# A nanobody against a LuxR-type helix-turn-helix domain

Our target was an HTH luxR-type domain-containing protein from an unclassified Rhizobium, possibly just one domain of it: MPRDDLCPISKRNLEVINWLSHGKSAAETAEIMGISRFTVHRHIRTAMDRLGTSKAVSVVARALREGWIQ

Our starting binder was a 124-residue nanobody: DVQLVESGGGLVHPGGSLRLSCAASGRTSSIDSMGWFRQAPGKDREFVAAILLLLDDAYYADSVQGRFTISRDNDKNSVYLQMNSLKPEDTAVYYCAAARDPTNGRPESEYDYWGRGTQVTVSS

Modelled complex:
Amino acid sequence: MPRDDLCPISKRNLEVINWLSHGKSAAETAEIMGISRFTVHRHIRTAMDRLGTSKAVSVVARALREGWIQ
Amino acid sequence: DVQLVESGGGLVHPGGSLRLSCAASGRTSSIDSMGWFRQAPGKDREFVAAILLLLDDAYYADSVQGRFTISRDNDKNSVYLQMNSLKPEDTAVYYCAAARDPTNGRPESEYDYWGRGTQVTVSS
């Protein structure tokens, strides 16, 4: 991400978050991205840790509010 | 630091149903996956089903796909295994297990915490 100071989570984290925000399941996201569902969950867990949240839905909401995803 | 307690086992006729429960207590916030393994007499313990808790993402062994459903309570640290269309080959001790950071989710070596097991017997 060219704006690491503005977005504290990785580009790959954001790709997962973006698919979830469009209603894709973890399994569907994994298939789309060519990664395992466990890797999808790890991306979300990492983003949660970075943002200091305890719920996956909070990560998606935060990313939308901040404009990190569309 | 995590304790798992199974319940709901018993004797049932072929084609019947049972619902197993697993209650987790202790430092459960570090658990990413909970699931079920089973061990029949004279056989190795095998994966049955698990759920990745973050997004309620369930997955199953081929032998139980379509017959068993894993679920959890949002307000409790409990997972359930609904077992339908039971067959004699489902007879086993069923163990609840939990993992902190699974990468495959099926090998028992990935599971850090285990319950004591509950017997399920499917017999005529």
């Amino acid at each position: 991400m060219p704006r690491d100071d503005l977005c504290p989570i990785s580009k790959r984290n954001l790709e997962v978050i973006n698919w979830l925000s469009h209603g894709k399941s973890a399994a569907e996201t994994a298939e789309i991205m060519g990664i395992s569902r466990f890797t999808v969950h790890r991306h979300i867990r990492t983003a949660m840790d970075r943002l200091g949240t305890s719920k996956a839905v909070s990560v998606v909401a935060r990313a939308l509010r901040e404009g990190w995803i569309q | 630091d995590v304790q798992l307690v199974e319940s709901g086992g018993g004797l049932v006729h072929p084609g019947g149903s049972l619902r197993l429960s697993c209650a987790a207590s202790g430092r459960t916030s570090s658990i990413d996956s909970m699931g079920w393994f089973r061990q029949a007499p004279g056989k190795d313990r095998e994966f049955v089903a698990a759920i990745l808790l973050l997004l309620d993402d369930a997955y199953y062994a081929d032998s139980v796909q379509g017959r068993f459903t894993i679920s959890r309570d949002n307000d409790k640290n409990s997972v359930y295994l609904q077992m339908n269309s039971l067959k004699p080959e489902d007879t086993a001790v069923y163990y609840c297990a939990a993992a902190r950071d699974p990468t495959n989710g099926r090998p028992e070596s990935e599971y850090d915490y285990w319950g004591r097991g509950t017997q399920v017997t499917v017999s005529s």

The site lay on the target's helices, where the basic R37, R42 and R45 sat alongside the rings of F38 and H41 and the nonpolar L20, A26, I44, M48 and A56. Numbering is sequential along each chain, with no antibody scheme applied.

At the start, the nanobody's CDR1 supplied D32, which formed a salt bridge with the target's R45. In CDR2, L52 lay against R37, F38 and H41; L54 against H41, I44, M48 and A56; and L55 against L20, A26 and H41. D57 paired with R37, the backbone of A58 hydrogen-bonded to that same arginine, and Y59 rested on F38. In CDR3, D101 paired with R42 and P102 touched F38.

Keep in mind that every structure and binding outcome here was computed, and none was measured. In each round, a script made substitutions in the best design so far, which I'll call the template.

## Round 1: G105R

We began in CDR3 with G105R, and in the prediction this variant looked like a far worse binder than the template. The glycine had only grazed the target's F38. With arginine there, the nanobody could no longer be placed with confidence. A long side chain may have been hard to accommodate, or the loop may have needed glycine's backbone freedom. We kept G105.

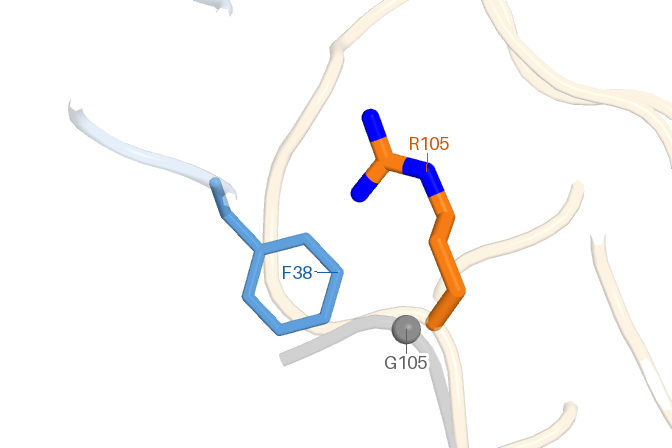
G105R near F38, with the old side chain in gray, the new one in orange and the target's residues in blue. The close-ups each come from a single predicted structure, whose polar contacts are dashed; the text follows the consensus of the predictions, so the two can differ.

## Round 2: L54I

The L54I variant, changed in CDR2, was expected to bind more tightly than the template. Leucine had lain against the target's H41, I44, M48 and A56, whereas isoleucine met I44, R45 and M48. Its neighbors adjusted too: the binder's L55 traded L20 for I44, L52 let go of R37, and D57 left A26.

These two side chains are equally large and similarly greasy, but isoleucine branches closer to the backbone. I would infer that this shape seated the loop better against the helix. L54I became the template.

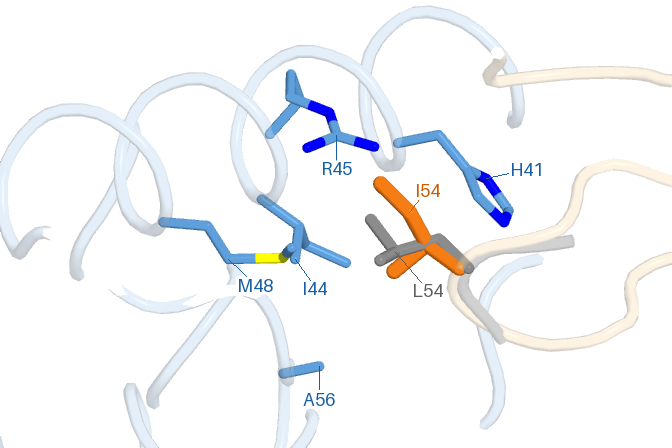
L54I beside the target's H41, I44, R45, M48 and A56.

## Round 3: P102R and N104V

Next came P102R with N104V, both in CDR3, and honestly, the mutant looked like a step backward in predicted binding. The backbone of P102 had hydrogen-bonded to the target's R42, while R102 found no lasting partner. Position 104 only skimmed F38, whether asparagine or valine. Elsewhere, the binder's T103 picked up H41, L52 regained R37, and L55 swung from I44 back to L20.

Proline restricts a loop's shape, so losing it may have mattered, but we could not separate the two substitutions. Neither was kept.

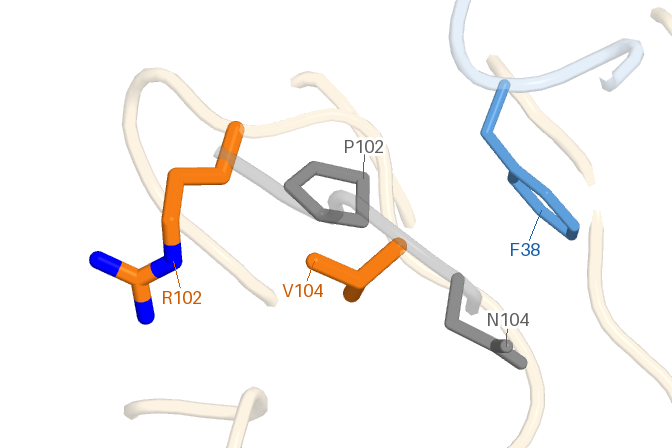
P102R and N104V near the target's F38, with the old binder laid onto the new pose.

## Round 4: L52H

The CDR2 variant L52H was modelled as a much worse binder than the template. Leucine had nestled against the rings of the target's F38 and H41, and with histidine no reliable arrangement of the complex emerged. Histidine is flat and polar, and burying its nitrogens without partners is costly, so this spot probably suited a nonpolar side chain better. L52 stayed.

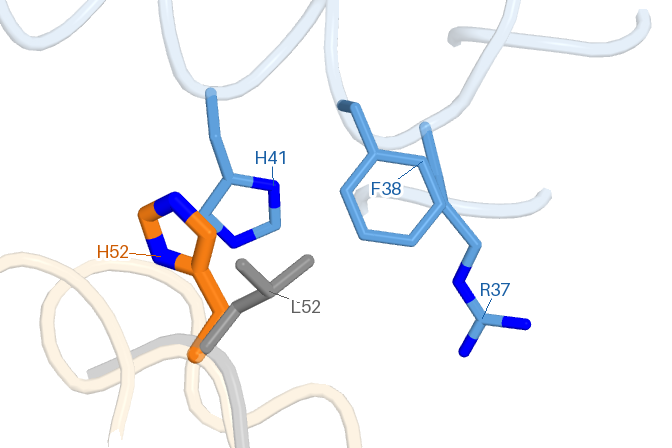
L52H near the target's R37, F38 and H41, with the variant laid onto the earlier design's pose.

## Round 5: D32R and P102V

With D32R in CDR1 and P102V in CDR3, the nanobody was predicted to bind far less tightly than the template. D32 had formed a salt bridge with the target's R45. R32 still lay against R45, but now positive charge faced positive charge. V102, meanwhile, kept the backbone hydrogen bond to R42 and added contact with F38.

The charge reversal was the natural suspect, although neither substitution was tested alone. Both were dropped.

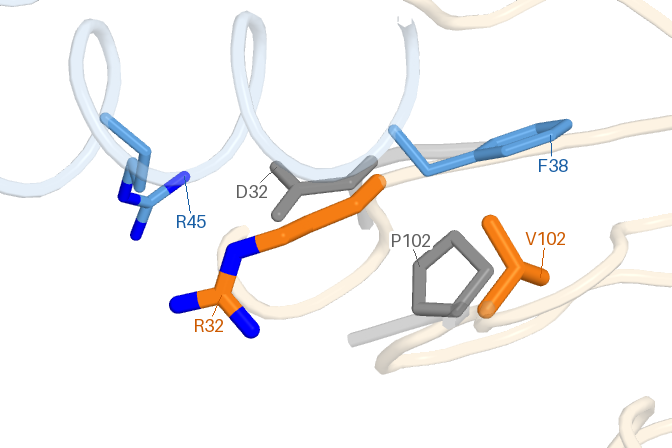
P102V and D32R with the target's F38 and R45.

## Round 6: I54G and Y59M

Here I54G was paired with Y59M, both in CDR2, and the mutant looked like a large step backward in the modelling. I54 had covered the target's I44, R45 and M48, and Y59 had leaned on F38. The variant's position on the target was uncertain.

Glycine removed a hydrophobic side chain entirely, and methionine replaced an aromatic ring with a flexible chain. Either could have cost packing, and we carried neither forward.

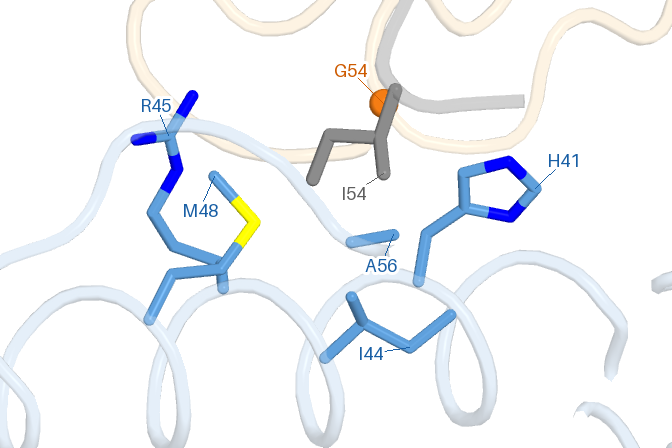
I54G near the target's H41, I44, R45, M48 and A56, with the variant laid onto the earlier design's pose.

## Round 7: D57E

D57E, in CDR2, gave what was computed to be a far worse binder than the template. Aspartate had paired with the target's R37 while resting against H41, and the glutamate version had no dependable pose.

Notice that the charge was unchanged: glutamate is just one methylene longer. That suggested the position needed a particular reach as well as an acid. We stayed with D57.

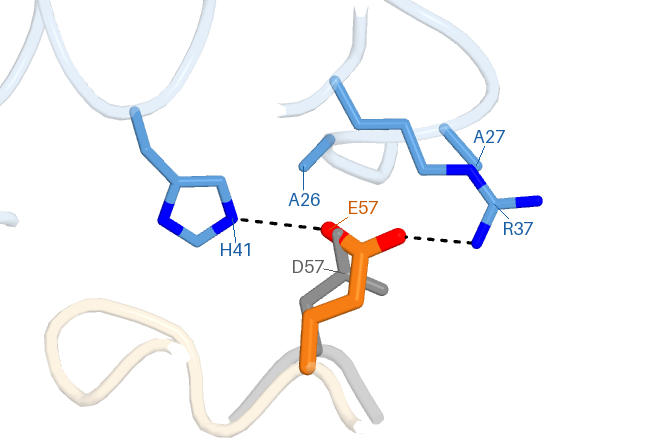
D57E with the target's A26, A27, R37 and H41.

## Round 8: S29T and P102W

The variant carrying S29T in CDR1 and P102W in CDR3 was expected to hold the target much less tightly than the template. S29 had merely brushed the target's R45, and P102 had made its backbone hydrogen bond to R42. Afterward, the complex could not be modelled convincingly.

Threonine added only a methyl group, while tryptophan put a bulky double ring in proline's place. The latter seemed the likelier problem, but that was a guess, and both were set aside.

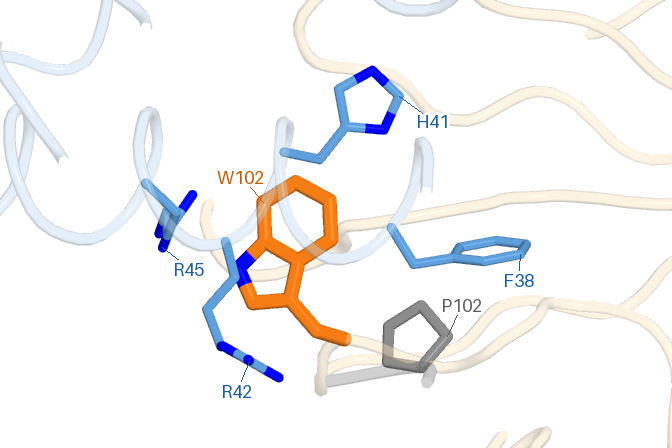
P102W with the target's F38, H41, R42 and R45.

## Round 9: G105N

We returned to CDR3 with G105N, and honestly, its predicted binding looked like a step backward. Asparagine skimmed the target's F38 just as glycine had, so the contacts did not explain the loss. Taken with the arginine result, it hinted that glycine mattered for the loop's own shape. The template was unchanged.

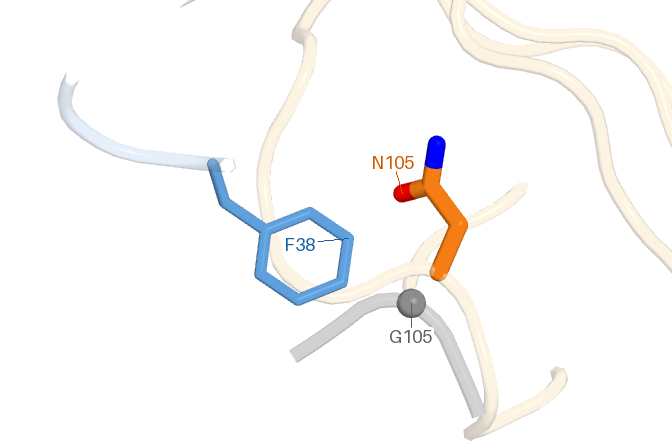
G105N beside the target's F38.

## Round 10: D57K

In the prediction, the D57K variant looked like a much poorer binder than the template. This CDR2 aspartate had been salt-bridged to the target's R37 and in contact with H41; lysine left the binding arrangement unresolved. It was both longer and positively charged, so it probably combined the reach problem of glutamate with repulsion from R37. D57 remained.

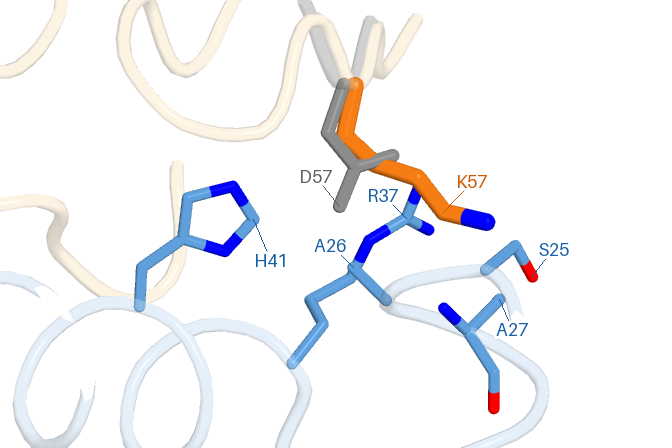
D57K near the target's S25, A26, A27, R37 and H41, with the variant laid onto the earlier design's pose.

## Round 11: T103R

The T103R variant, changed in CDR3, was predicted to bind more tightly than the template. Threonine had made only glancing contact with the target's F38 and R42. The arginine sat close to R42, bringing like charges together, which we would ordinarily count against a design. The contacts did not account for this gain. T103R joined L54I in the template.

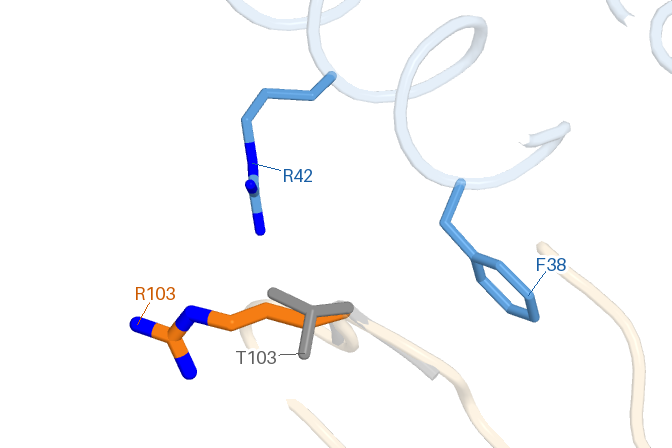
T103R with the target's F38 and R42.

## Round 12: I54T

Back in CDR2, the I54T mutant looked like a major step backward in computed binding. In this template, isoleucine touched the target's H41, I44, R45 and M48, and threonine held on to I44 alone. The binder's L55 also lost I44, although D57 gained a hydrogen bond to H41.

Threonine branches just as isoleucine does, but is smaller and carries a hydroxyl. So branching was apparently not enough without nonpolar bulk. We kept I54.

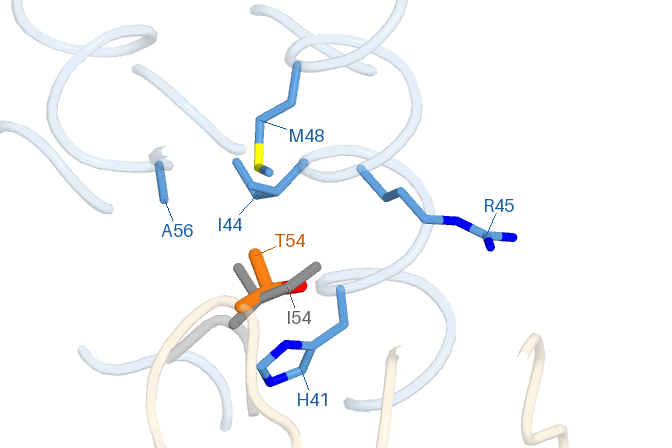
I54T beside the target's H41, I44, R45, M48 and A56.

## Round 13: D57E and D101E

Combining D57E in CDR2 with D101E in CDR3 produced a far worse predicted binder than the template. D57 had paired with the target's R37 and touched A26 and H41, while D101 had paired with R42. With both acids lengthened, no trustworthy pose was found.

D57E alone had already done as badly in an earlier template, so this told us little about D101E. Neither went forward.

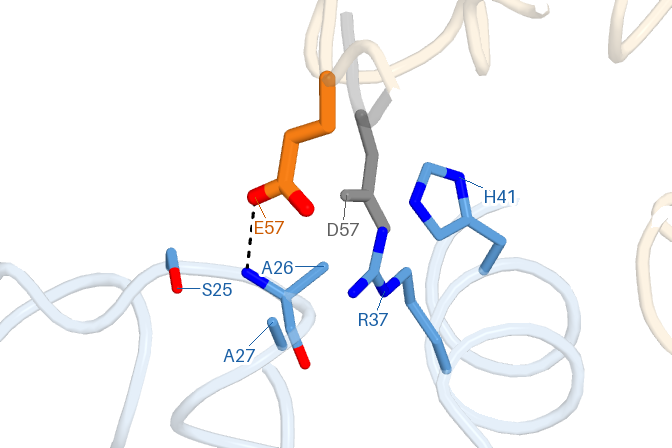
D57E with the target's S25, A26, A27, R37 and H41.

## Round 14: D32Y and L52H

The variant with D32Y in CDR1 and L52H in CDR2 was expected to bind far more weakly than the template. D32 had bridged to the target's R45, and L52 had pressed against F38 and H41. The new nanobody had no well-defined placement.

Tyrosine could not supply the negative charge for that bridge, but L52H had previously caused a large loss by itself, leaving tyrosine's share unknown. Both were discarded.

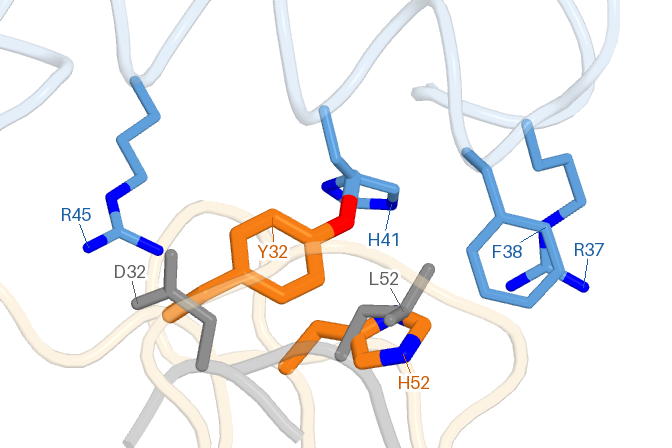
L52H and D32Y with the target's R37, F38, H41 and R45.

## Round 15: G105Y

Then we had G105Y in CDR3, and honestly, the prediction made it look like a big step backward. Tyrosine did settle against the target's F38, which glycine had hardly reached. But the binder's Y59 left F38 to lie against R37 and hydrogen-bond with it, and D57 lost its R37 salt bridge while gaining a hydrogen bond to H41.

The new contact seemed to have come at the expense of established ones. Arginine, asparagine and tyrosine had now all fared worse than glycine, consistent with little tolerance for a side chain here. G105 stayed.

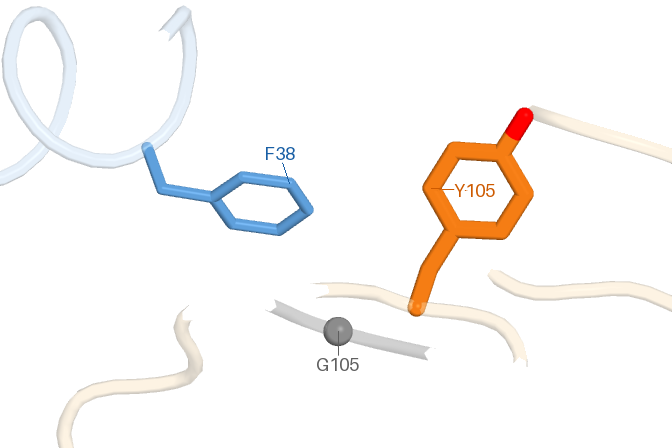
G105Y beside the target's F38.

## Round 16: L52R

The CDR2 variant L52R was modelled as a far worse binder than the template. Leucine's contacts with the target's F38 and H41 gave way to a complex too uncertain to interpret. As with histidine, a polar group probably sat badly against those rings, and arginine also brought positive charge toward R37. We kept the leucine.

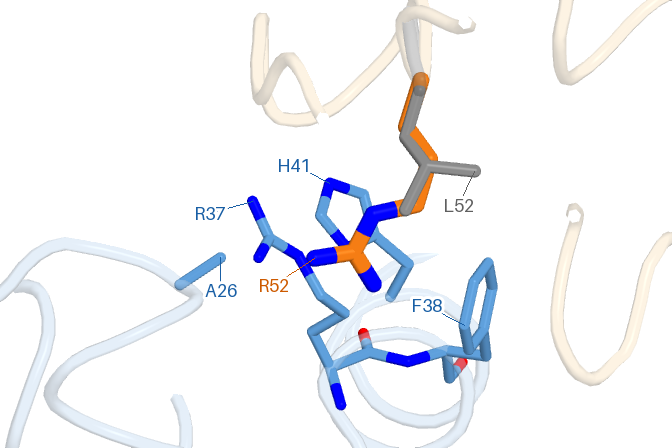
L52R near the target's A26, R37, F38 and H41, with the variant laid onto the earlier design's pose.

## Round 17: N104D and E110N

With N104D and E110N, both in CDR3, the nanobody was predicted to bind more tightly than the template. N104 had only brushed the target's F38, whereas D104 rested against it. Position 110 had no consistent target contact before or after. The binder's P102 gained packing against H41, R42 and R45, while D101 lost its salt bridge to R42.

The loop seemed to have resettled favorably, though this round alone could not tell us which substitution was responsible. Both entered the template.

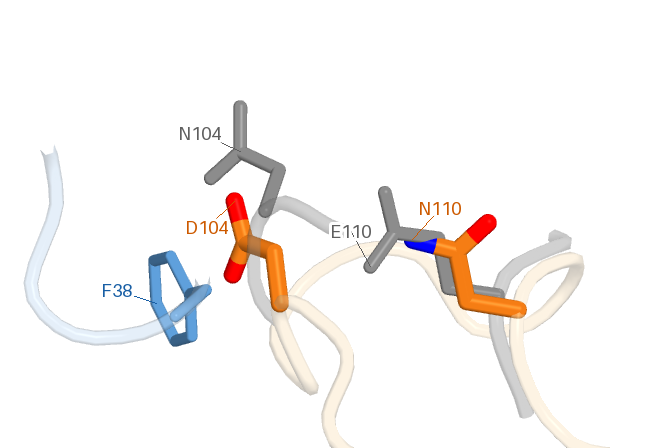
N104D and E110N, with the target's F38.

## Round 18: D104N

D104N restored the original residue at this CDR3 position, and honestly, in predicted binding it looked like a wash. Asparagine lay against the target's F38 as aspartate had, so the negative charge appeared dispensable. That pointed to E110N as the likelier source of the previous gain, perhaps through an indirect effect on the loop. The template kept D104.

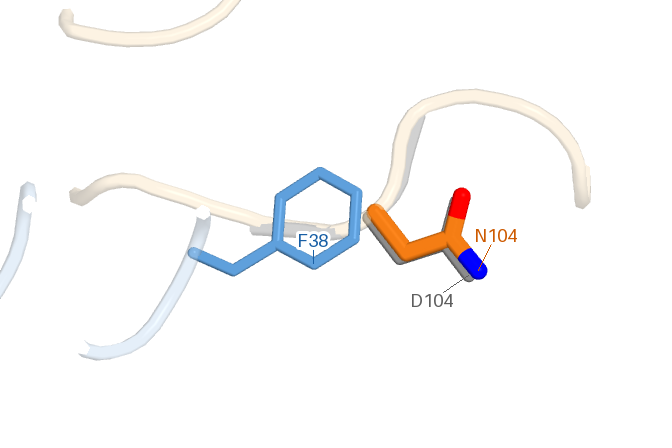
D104N beside the target's F38.

## What this target wanted from a binder

The best design overall came from round 17 and carried L54I, T103R, N104D and E110N: DVQLVESGGGLVHPGGSLRLSCAASGRTSSIDSMGWFRQAPGKDREFVAAILLILDDAYYADSVQGRFTISRDNDKNSVYLQMNSLKPEDTAVYYCAAARDPRDGRPESNYDYWGRGTQVTVSS

It was predicted to bind far better than the starting nanobody, and its interface was modelled with confidence.

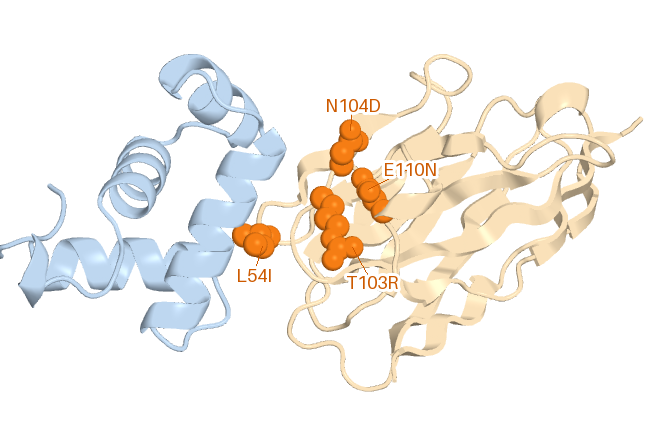
The whole final complex, with the target in pale blue, the binder in pale orange and the side chains that differ from the start as orange spheres.

The predictions favored a nonpolar CDR2 surface centered on the target's H41. The binder's L52 met F38 and H41, I54 covered H41, I44, R45 and M48, L55 touched A26, H41 and I44, and Y59 rested on F38. Isoleucine did best of the residues tried at 54, while polar replacements at 52 or 54 fared badly.

They also favored acids facing the target's arginines, with D32 opposite R45 and D57 opposite R37. At 57, both lengthening the acid and reversing its charge were heavily penalized. The case for D32 was less direct, since it was only changed alongside other residues, and D101's salt bridge was absent from the best design.

In CDR3, the predictions favored glycine at 105 and accepted either aspartate or asparagine at 104, against F38. P102 lay against H41, R42 and R45 with a backbone hydrogen bond to R42, and every variant replacing it did worse, though always with a second substitution. R103 and probably N110 helped for reasons the contacts left unclear. The changes to avoid, as far as these predictions went, were those that shrank the hydrophobic surface or made it polar, disturbed the aspartate facing R37, or put a side chain at 105.